The target is a YdaS family helix-turn-helix protein from Laribacter hongkongensis.

Target sequence (residues unprefixed): MTLAEYFKKHRGRRVPMAKAMGIDPVYLSQMSCGSKPVPVHRALQIADLTQGEVSVSELRSDLSWLEVKVDFAQAAGHTPRRSLPVAD

Starting antibody Fv (heavy chain H:, light chain L:, each numbered sequentially): VH: EVQLVESGGGLVQPGGSLRLSCAASEIIISKSNMRWVRQAPGKGLEWVSDIYDDGDTAYADSVKGRFSISRDNSKNTMYLQMSDLRAEDTAVYYCAREGGLRNRENVVWGQGTTVTVSS VL: DIQMTQSPASLSASVGDRVTISCQASQDVYDSLNWYQHKPGRAPKLLIFDASKLATGVPSRFSGSGSGTHFTLTISSLQPEDIATYYCLQQYGSKDTFGGGTKVEIK

Predicted structure:
Amino acid sequence: MTLAEYFKKHRGRRVPMAKAMGIDPVYLSQMSCGSKPVPVHRALQIADLTQGEVSVSELRSDLSWLEVKVDFAQAAGHTPRRSLPVAD
Amino acid sequence: EVQLVESGGGLVQPGGSLRLSCAASEIIISKSNMRWVRQAPGKGLEWVSDIYDDGDTAYADSVKGRFSISRDNSKNTMYLQMSDLRAEDTAVYYCAREGGLRNRENVVWGQGTTVTVSS
Amino acid sequence: DIQMTQSPASLSASVGDRVTISCQASQDVYDSLNWYQHKPGRAPKLLIFDASKLATGVPSRFSGSGSGTHFTLTISSLQPEDIATYYCLQQYGSKDTFGGGTKVEIK
């Protein structure tokens, strides 16, 4: 689910999540609405704090695509273009 | 056509007030992340304020407490209410629609309106 | 607040030259950096978003690279229509900061 959908489903979790991440709640809201990009380390934190309800691929669709290309390249014997963090 | 048009700029004395307008066509302001950016004469671009699709706002420290961003969804118009104006607020003011969650590159700018703060 | 230092402040180059513009952040902004082109009397134009992604409709001679604190905008072959001032914008944290700009001129 999107981060915005997560906050609608779980009322009152935005401020505690921002505190746990060590960021301004305004910045978390900006990432939730797409005004700001989600850096990889923040995507990993959000995925962890939401217990996977908001996945890394939801926050960074370019990383999910890159992981698929890396796995395909390794299976086909190609040199990987980039190593990516694994979110779980 | 997708368009943002600023208006309401002009000459104002220090300590005065002015309200800028940003009228949108083919953009639904109430469902958009909107911003004001300014450029003082001979200077670079400076972010001023945002209003988000949920109605939350953000301000640069240089304008916080003096400027207020708002919108009128029935008129599809965004506003910047400026108060306690100072010489350093002299600039061209642009409104812009920021990108959203799935299309962060989809950014639209207006052509700007000029504010001059002078005695 | 995060400060952005852009260099050079201005440059002159010939048509067809490779042009590189630098942007330095006072702290790690990861890939949360955009590049804008601004011509006087016109609206600013987004060129590059999220450090390296080319915006729709922007010519492929424009490219962005870098992460963390150091970023570059490259124009692989300068064209007459590329005369403008270029700005980086950081979007890490709750406030945005533009660089001071780089004015690009043709010799």

All structures and all gains or losses in binding below come from computation, not experiment.

## Round 1: H:G99N

H:Gly99, in CDR-H3, grazes Gly34 and Ser35. With asparagine here, the modelled interface deteriorates sharply, and the starting design remains the reference. The variant cannot be placed reliably on the target. Glycine may be needed for the loop's shape or to leave room.

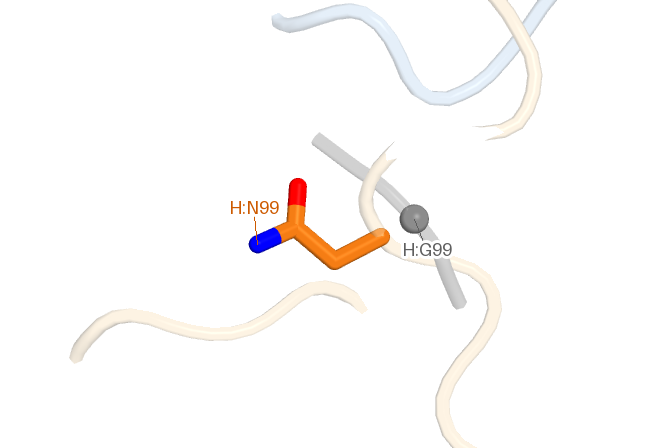
H:G99N, with no target residue near enough to draw; close-ups show the old side chain in gray, the new in orange and target residues in blue. The close-ups each come from a single predicted structure, whose polar contacts are dashed; the discussion ignores those that don't recur across predictions.

## Round 2: H:R102G

H:Arg102, also in CDR-H3, forms a salt bridge with Glu58. The glycine variant scores far below the reference, and its binding mode is uncertain. Removing the charge while loosening the backbone probably costs the loop an anchor.

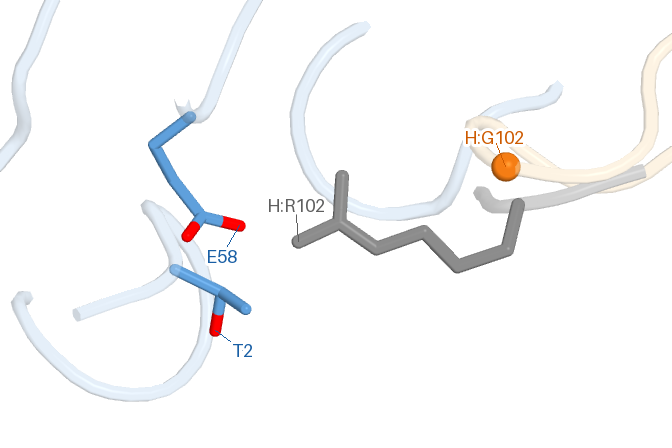
H:R102G laid onto the earlier pose, with Thr2 and Glu58.

## Round 3: L:Y30R

In CDR-L1, L:Tyr30 rests against Pro39 and His41. Arginine is predicted to be damaging and is dropped. No dependable pose emerges, but a flexible, charged chain seems a poor substitute for a ring on this surface.

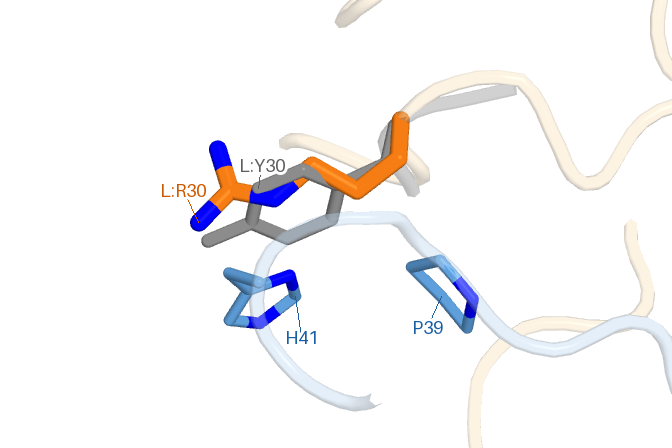
L:Y30R beside Pro39 and His41.

## Round 4: L:Y30K

Lysine now replaces the same tyrosine over Pro39 and His41. This variant scores far below the reference, again without a reliable placement. Both basic residues give up the aromatic face, and their charge may be unwelcome near the target's Arg42 and Arg60.

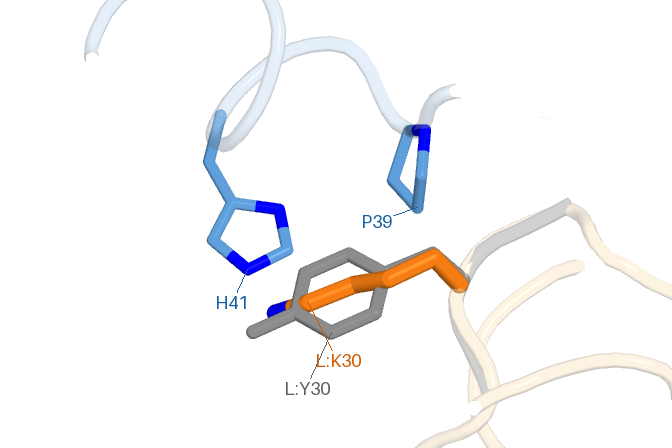
L:Y30K beside Pro39 and His41.

## Round 5: L:D50S

L:Asp50, in CDR-L2, lies against Pro37. The modelled interface deteriorates with serine, so the aspartate stays. Serine makes no lasting contact and seems too short to reach. Although L:Gln91 picks up Pro37, the heavy chain loses contacts with Arg14, Ser35 and Thr2, suggesting a wider shift.

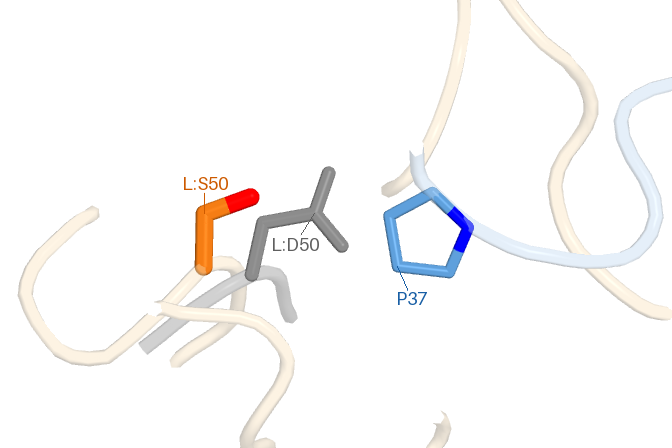
L:D50S next to Pro37.

## Round 6: H:E98N + L:D50Y

H:Glu98, in CDR-H3, hydrogen-bonds to Ser35, while L:Asp50 touches Pro37. Together, the changes are predicted to be advantageous, and both enter the reference.

H:Asn98 only brushes Ser35. L:Tyr50 spreads across Pro37, Arg60 and Asp62 and hydrogen-bonds to the Val38 backbone. Meanwhile, H:Leu101 trades Thr2, Cys33 and Gly34 for Leu59. The tyrosine's contacts are conspicuous, but this round cannot apportion the credit.

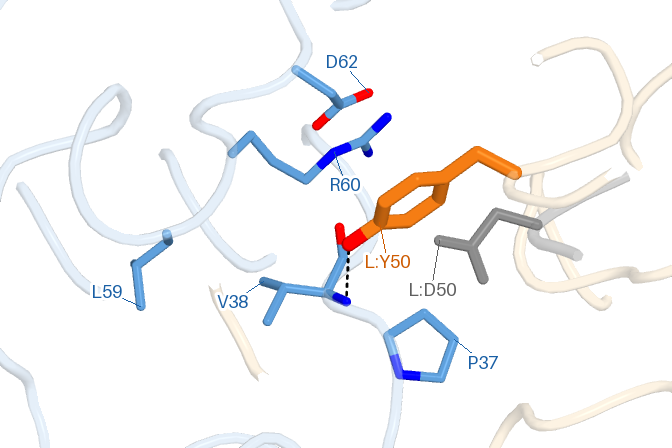
L:D50Y among Pro37, Val38, Leu59, Arg60 and Asp62.

## Round 7: H:Y52S

H:Tyr52, in CDR-H2, covers Gln30, Cys33 and Ser35 and hydrogen-bonds to Gln30. The serine variant scores above the reference and replaces it. Serine makes only glancing contact with Cys33 and Ser35, H:Leu101 regains Gly34, and L:Ser94 loses its hydrogen bond to Gln30. These contacts do not explain the gain; perhaps the ring crowds the end of the target helix.

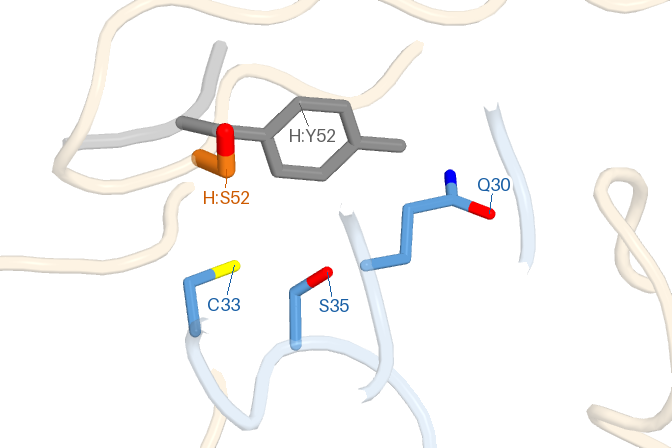
H:Y52S with Gln30, Cys33 and Ser35.

## Round 8: L:Y50D

This change restores aspartate in place of the tyrosine spanning Pro37, Val38, Arg60 and Asp62. The modelled interface improves, and the reversion is kept.

L:Asp50 touches only Pro37, and some neighboring contacts lapse. In CDR-H2, however, H:Asp50 gains a hydrogen bond to Gln30, while H:Asp54 engages Arg14 and Ser29. Aspartate, now favored over both serine and tyrosine, may let the whole Fv sit better. This hints that H:E98N drove the gain in round 6, although it is never tested alone.

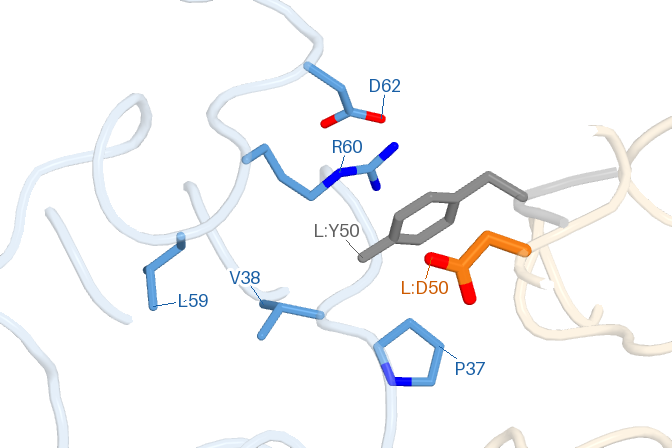
L:Y50D among Pro37, Val38, Leu59, Arg60 and Asp62.

## Round 9: L:D31W + L:G93V

L:Asp31, in CDR-L1, pairs with Arg60, and the backbone of L:Gly93, in CDR-L3, hydrogen-bonds to Lys36. The combination is predicted to be severely damaging and is discarded. With the pose unresolved, the cause could be the missing salt bridge, a branched side chain in a tight loop, or both.

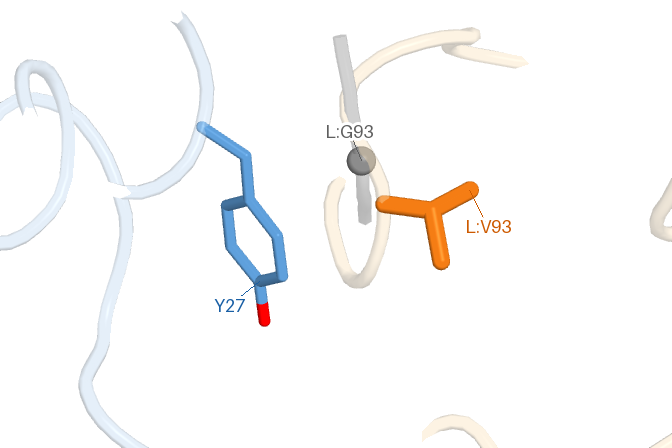
L:G93V near Tyr27.

## Round 10: H:D50I

H:Asp50 hydrogen-bonds to Gln30. Isoleucine scores below the reference and is not retained. It merely skims Gln30 and Ser35, although L:Tyr92 regains Tyr27. A hydrocarbon side chain cannot accept a hydrogen bond from the glutamine amide, which probably accounts for the loss.

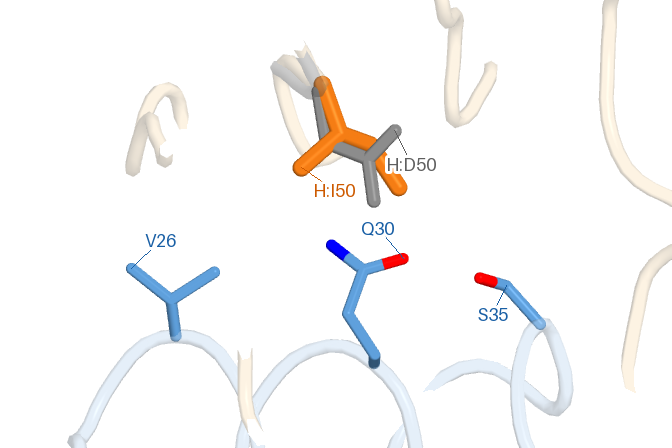
H:D50I with Val26, Gln30 and Ser35, the old binder laid onto the new pose.

## Round 11: L:G93P

Here L:Gly93, with its backbone bond to Lys36, is changed alone. The modelled interface deteriorates greatly, so glycine stays.

Proline preserves that bond, and L:Tyr92 gains contacts with Tyr27, while H:Asp56 loses Val26 and H:Arg104 shifts its packing from Gly34 to Lys36. That hardly explains so large a drop. The loop may need a conformation easiest for glycine, which would also fit the valine result.

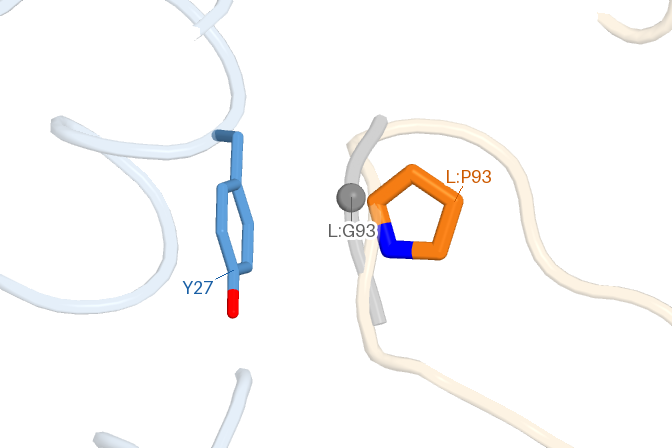
L:G93P near Tyr27.

## Round 12: H:I28T + H:S52Y + H:D54G

H:Ile28, in CDR-H1, has no consistent target contact, and H:Ser52 grazes Ser29. H:Asp54 forms a salt bridge with Arg14 and a hydrogen bond to Ser29. The trio is predicted to be damaging, and none is carried forward.

H:Thr28 and H:Gly54 stay clear of the target. H:Tyr52 recovers its original contacts, but H:Asp50 loses Gln30. Both the returning ring and the missing carboxylate are plausible causes, the former in keeping with round 7.

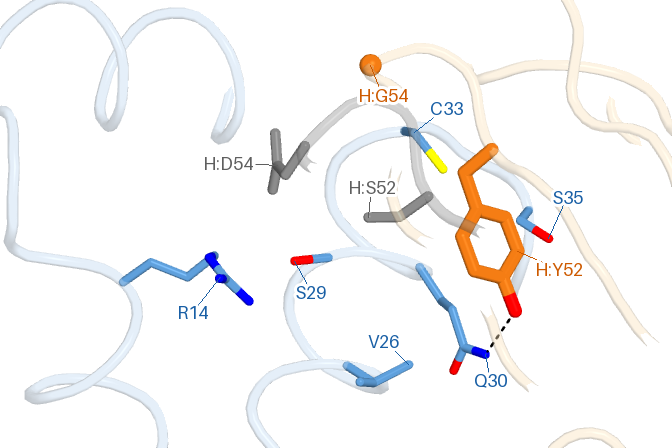
H:S52Y + H:D54G with Arg14, Val26, Ser29, Gln30, Cys33 and Ser35.

## Round 13: H:G100H + L:S32Y

H:Gly100, in CDR-H3, lightly touches Cys33 and Gly34, as L:Ser32, in CDR-L1, does Pro37 and Pro39. This pair scores far below the reference and is set aside. No trustworthy complex is obtained. Either ring might overfill its site, since light contact need not mean spare room.

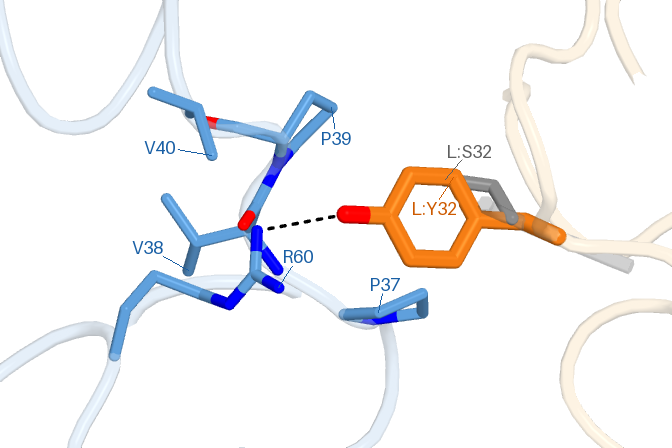
L:S32Y near Pro37, Val38, Pro39, Val40 and Arg60.

## Round 14: H:L101Y

H:Leu101 contacts Thr2, Cys33 and Gly34, with a main-chain hydrogen bond to Cys33. Tyrosine is predicted to be tolerated, with no clear gain, so the reference keeps leucine.

Tyrosine retains Thr2 and the main-chain bond and adds hydrogen bonding to Glu58, while H:Arg102 bonds to Glu58 and Ser61. Packing against Cys33 and Gly34 disappears, as does the bond from H:Arg104 to Gly34. Gains and losses apparently cancel.

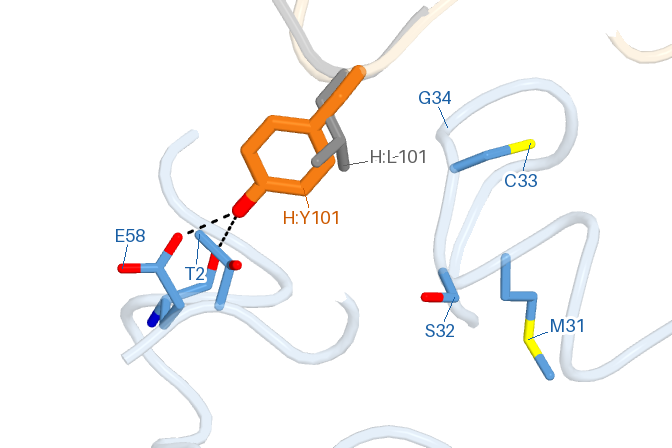
H:L101Y with Thr2, Met31, Ser32, Cys33, Gly34 and Glu58.

## Round 15: H:K31D + H:D56L + L:Y30W

H:Lys31, in CDR-H1, makes no persistent contact. H:Asp56, in CDR-H2, sits against Val26, and L:Tyr30 against Pro39 and His41. The modelled interface improves, and all three changes are adopted.

H:Asp31 remains off the target. H:Leu56 covers both Pro25 and Val26, a nonpolar patch that should suit it better than a carboxylate. L:Trp30 keeps the aromatic contacts and extends to Ala75. Nearby, H:Asn33 gains Gln30 and H:Asp53 gains Cys33. Broader hydrophobic packing is a likely reason, though no change is isolated.

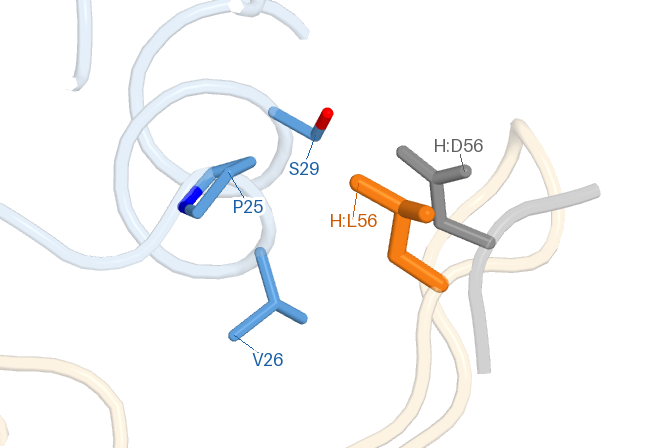
H:D56L with Pro25, Val26 and Ser29.

## The resulting design

The best design is that of round 15, carrying H:K31D + H:Y52S + H:D56L + H:E98N + L:Y30W. It scores far above the start, and its interface is predicted with confidence.

Final sequence: VH: EVQLVESGGGLVQPGGSLRLSCAASEIIISDSNMRWVRQAPGKGLEWVSDISDDGLTAYADSVKGRFSISRDNSKNTMYLQMSDLRAEDTAVYYCARNGGLRNRENVVWGQGTTVTVSS VL: DIQMTQSPASLSASVGDRVTISCQASQDVWDSLNWYQHKPGRAPKLLIFDASKLATGVPSRFSGSGSGTHFTLTISSLQPEDIATYYCLQQYGSKDTFGGGTKVEIK

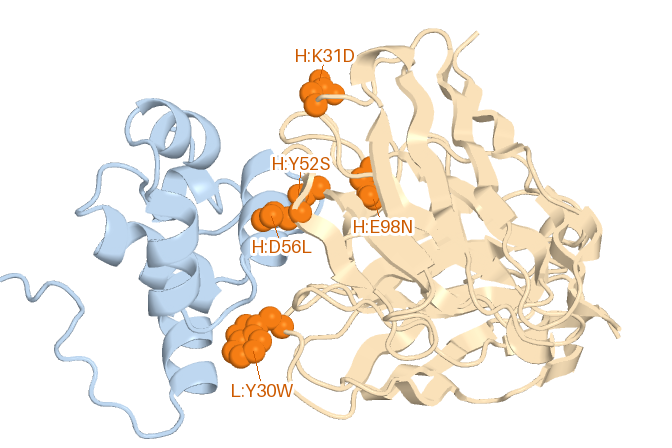
The final complex, with the target in pale blue, the binder in pale orange and side chains that differ from the start as orange spheres.

## What this target wants

The predictions favor polar partners along the helix carrying Ser29 and Gln30: aspartate at H:50 and H:54, the latter also pairing with Arg14, and a small serine at H:52. Other charges are matched by L:Asp96 at Lys36, L:Asp31 at Arg60 and L:Lys53 at Asp62. At Pro37, L:50 does best as aspartate.

The flanking patches appear to suit hydrophobic or aromatic side chains: H:Leu56 over Pro25 and Val26, and L:Trp30 and L:Tyr92 over Pro39 and His41. In the center, H:Asn98, H:Leu101 and H:Arg104 hold the stretch from Cys33 to Pro37, with tyrosine also acceptable at H:101.

The predictions argue against replacing glycine at H:99 or L:93, putting a basic residue at L:30, or stripping the side chain from H:Arg102, even though its salt bridge is absent from the final model. Adding rings at H:100 and L:32 together is also disfavored. Extra contacts alone are a poor guide, since at both H:52 and L:50 a smaller residue is predicted to bind better than a tyrosine that touches more.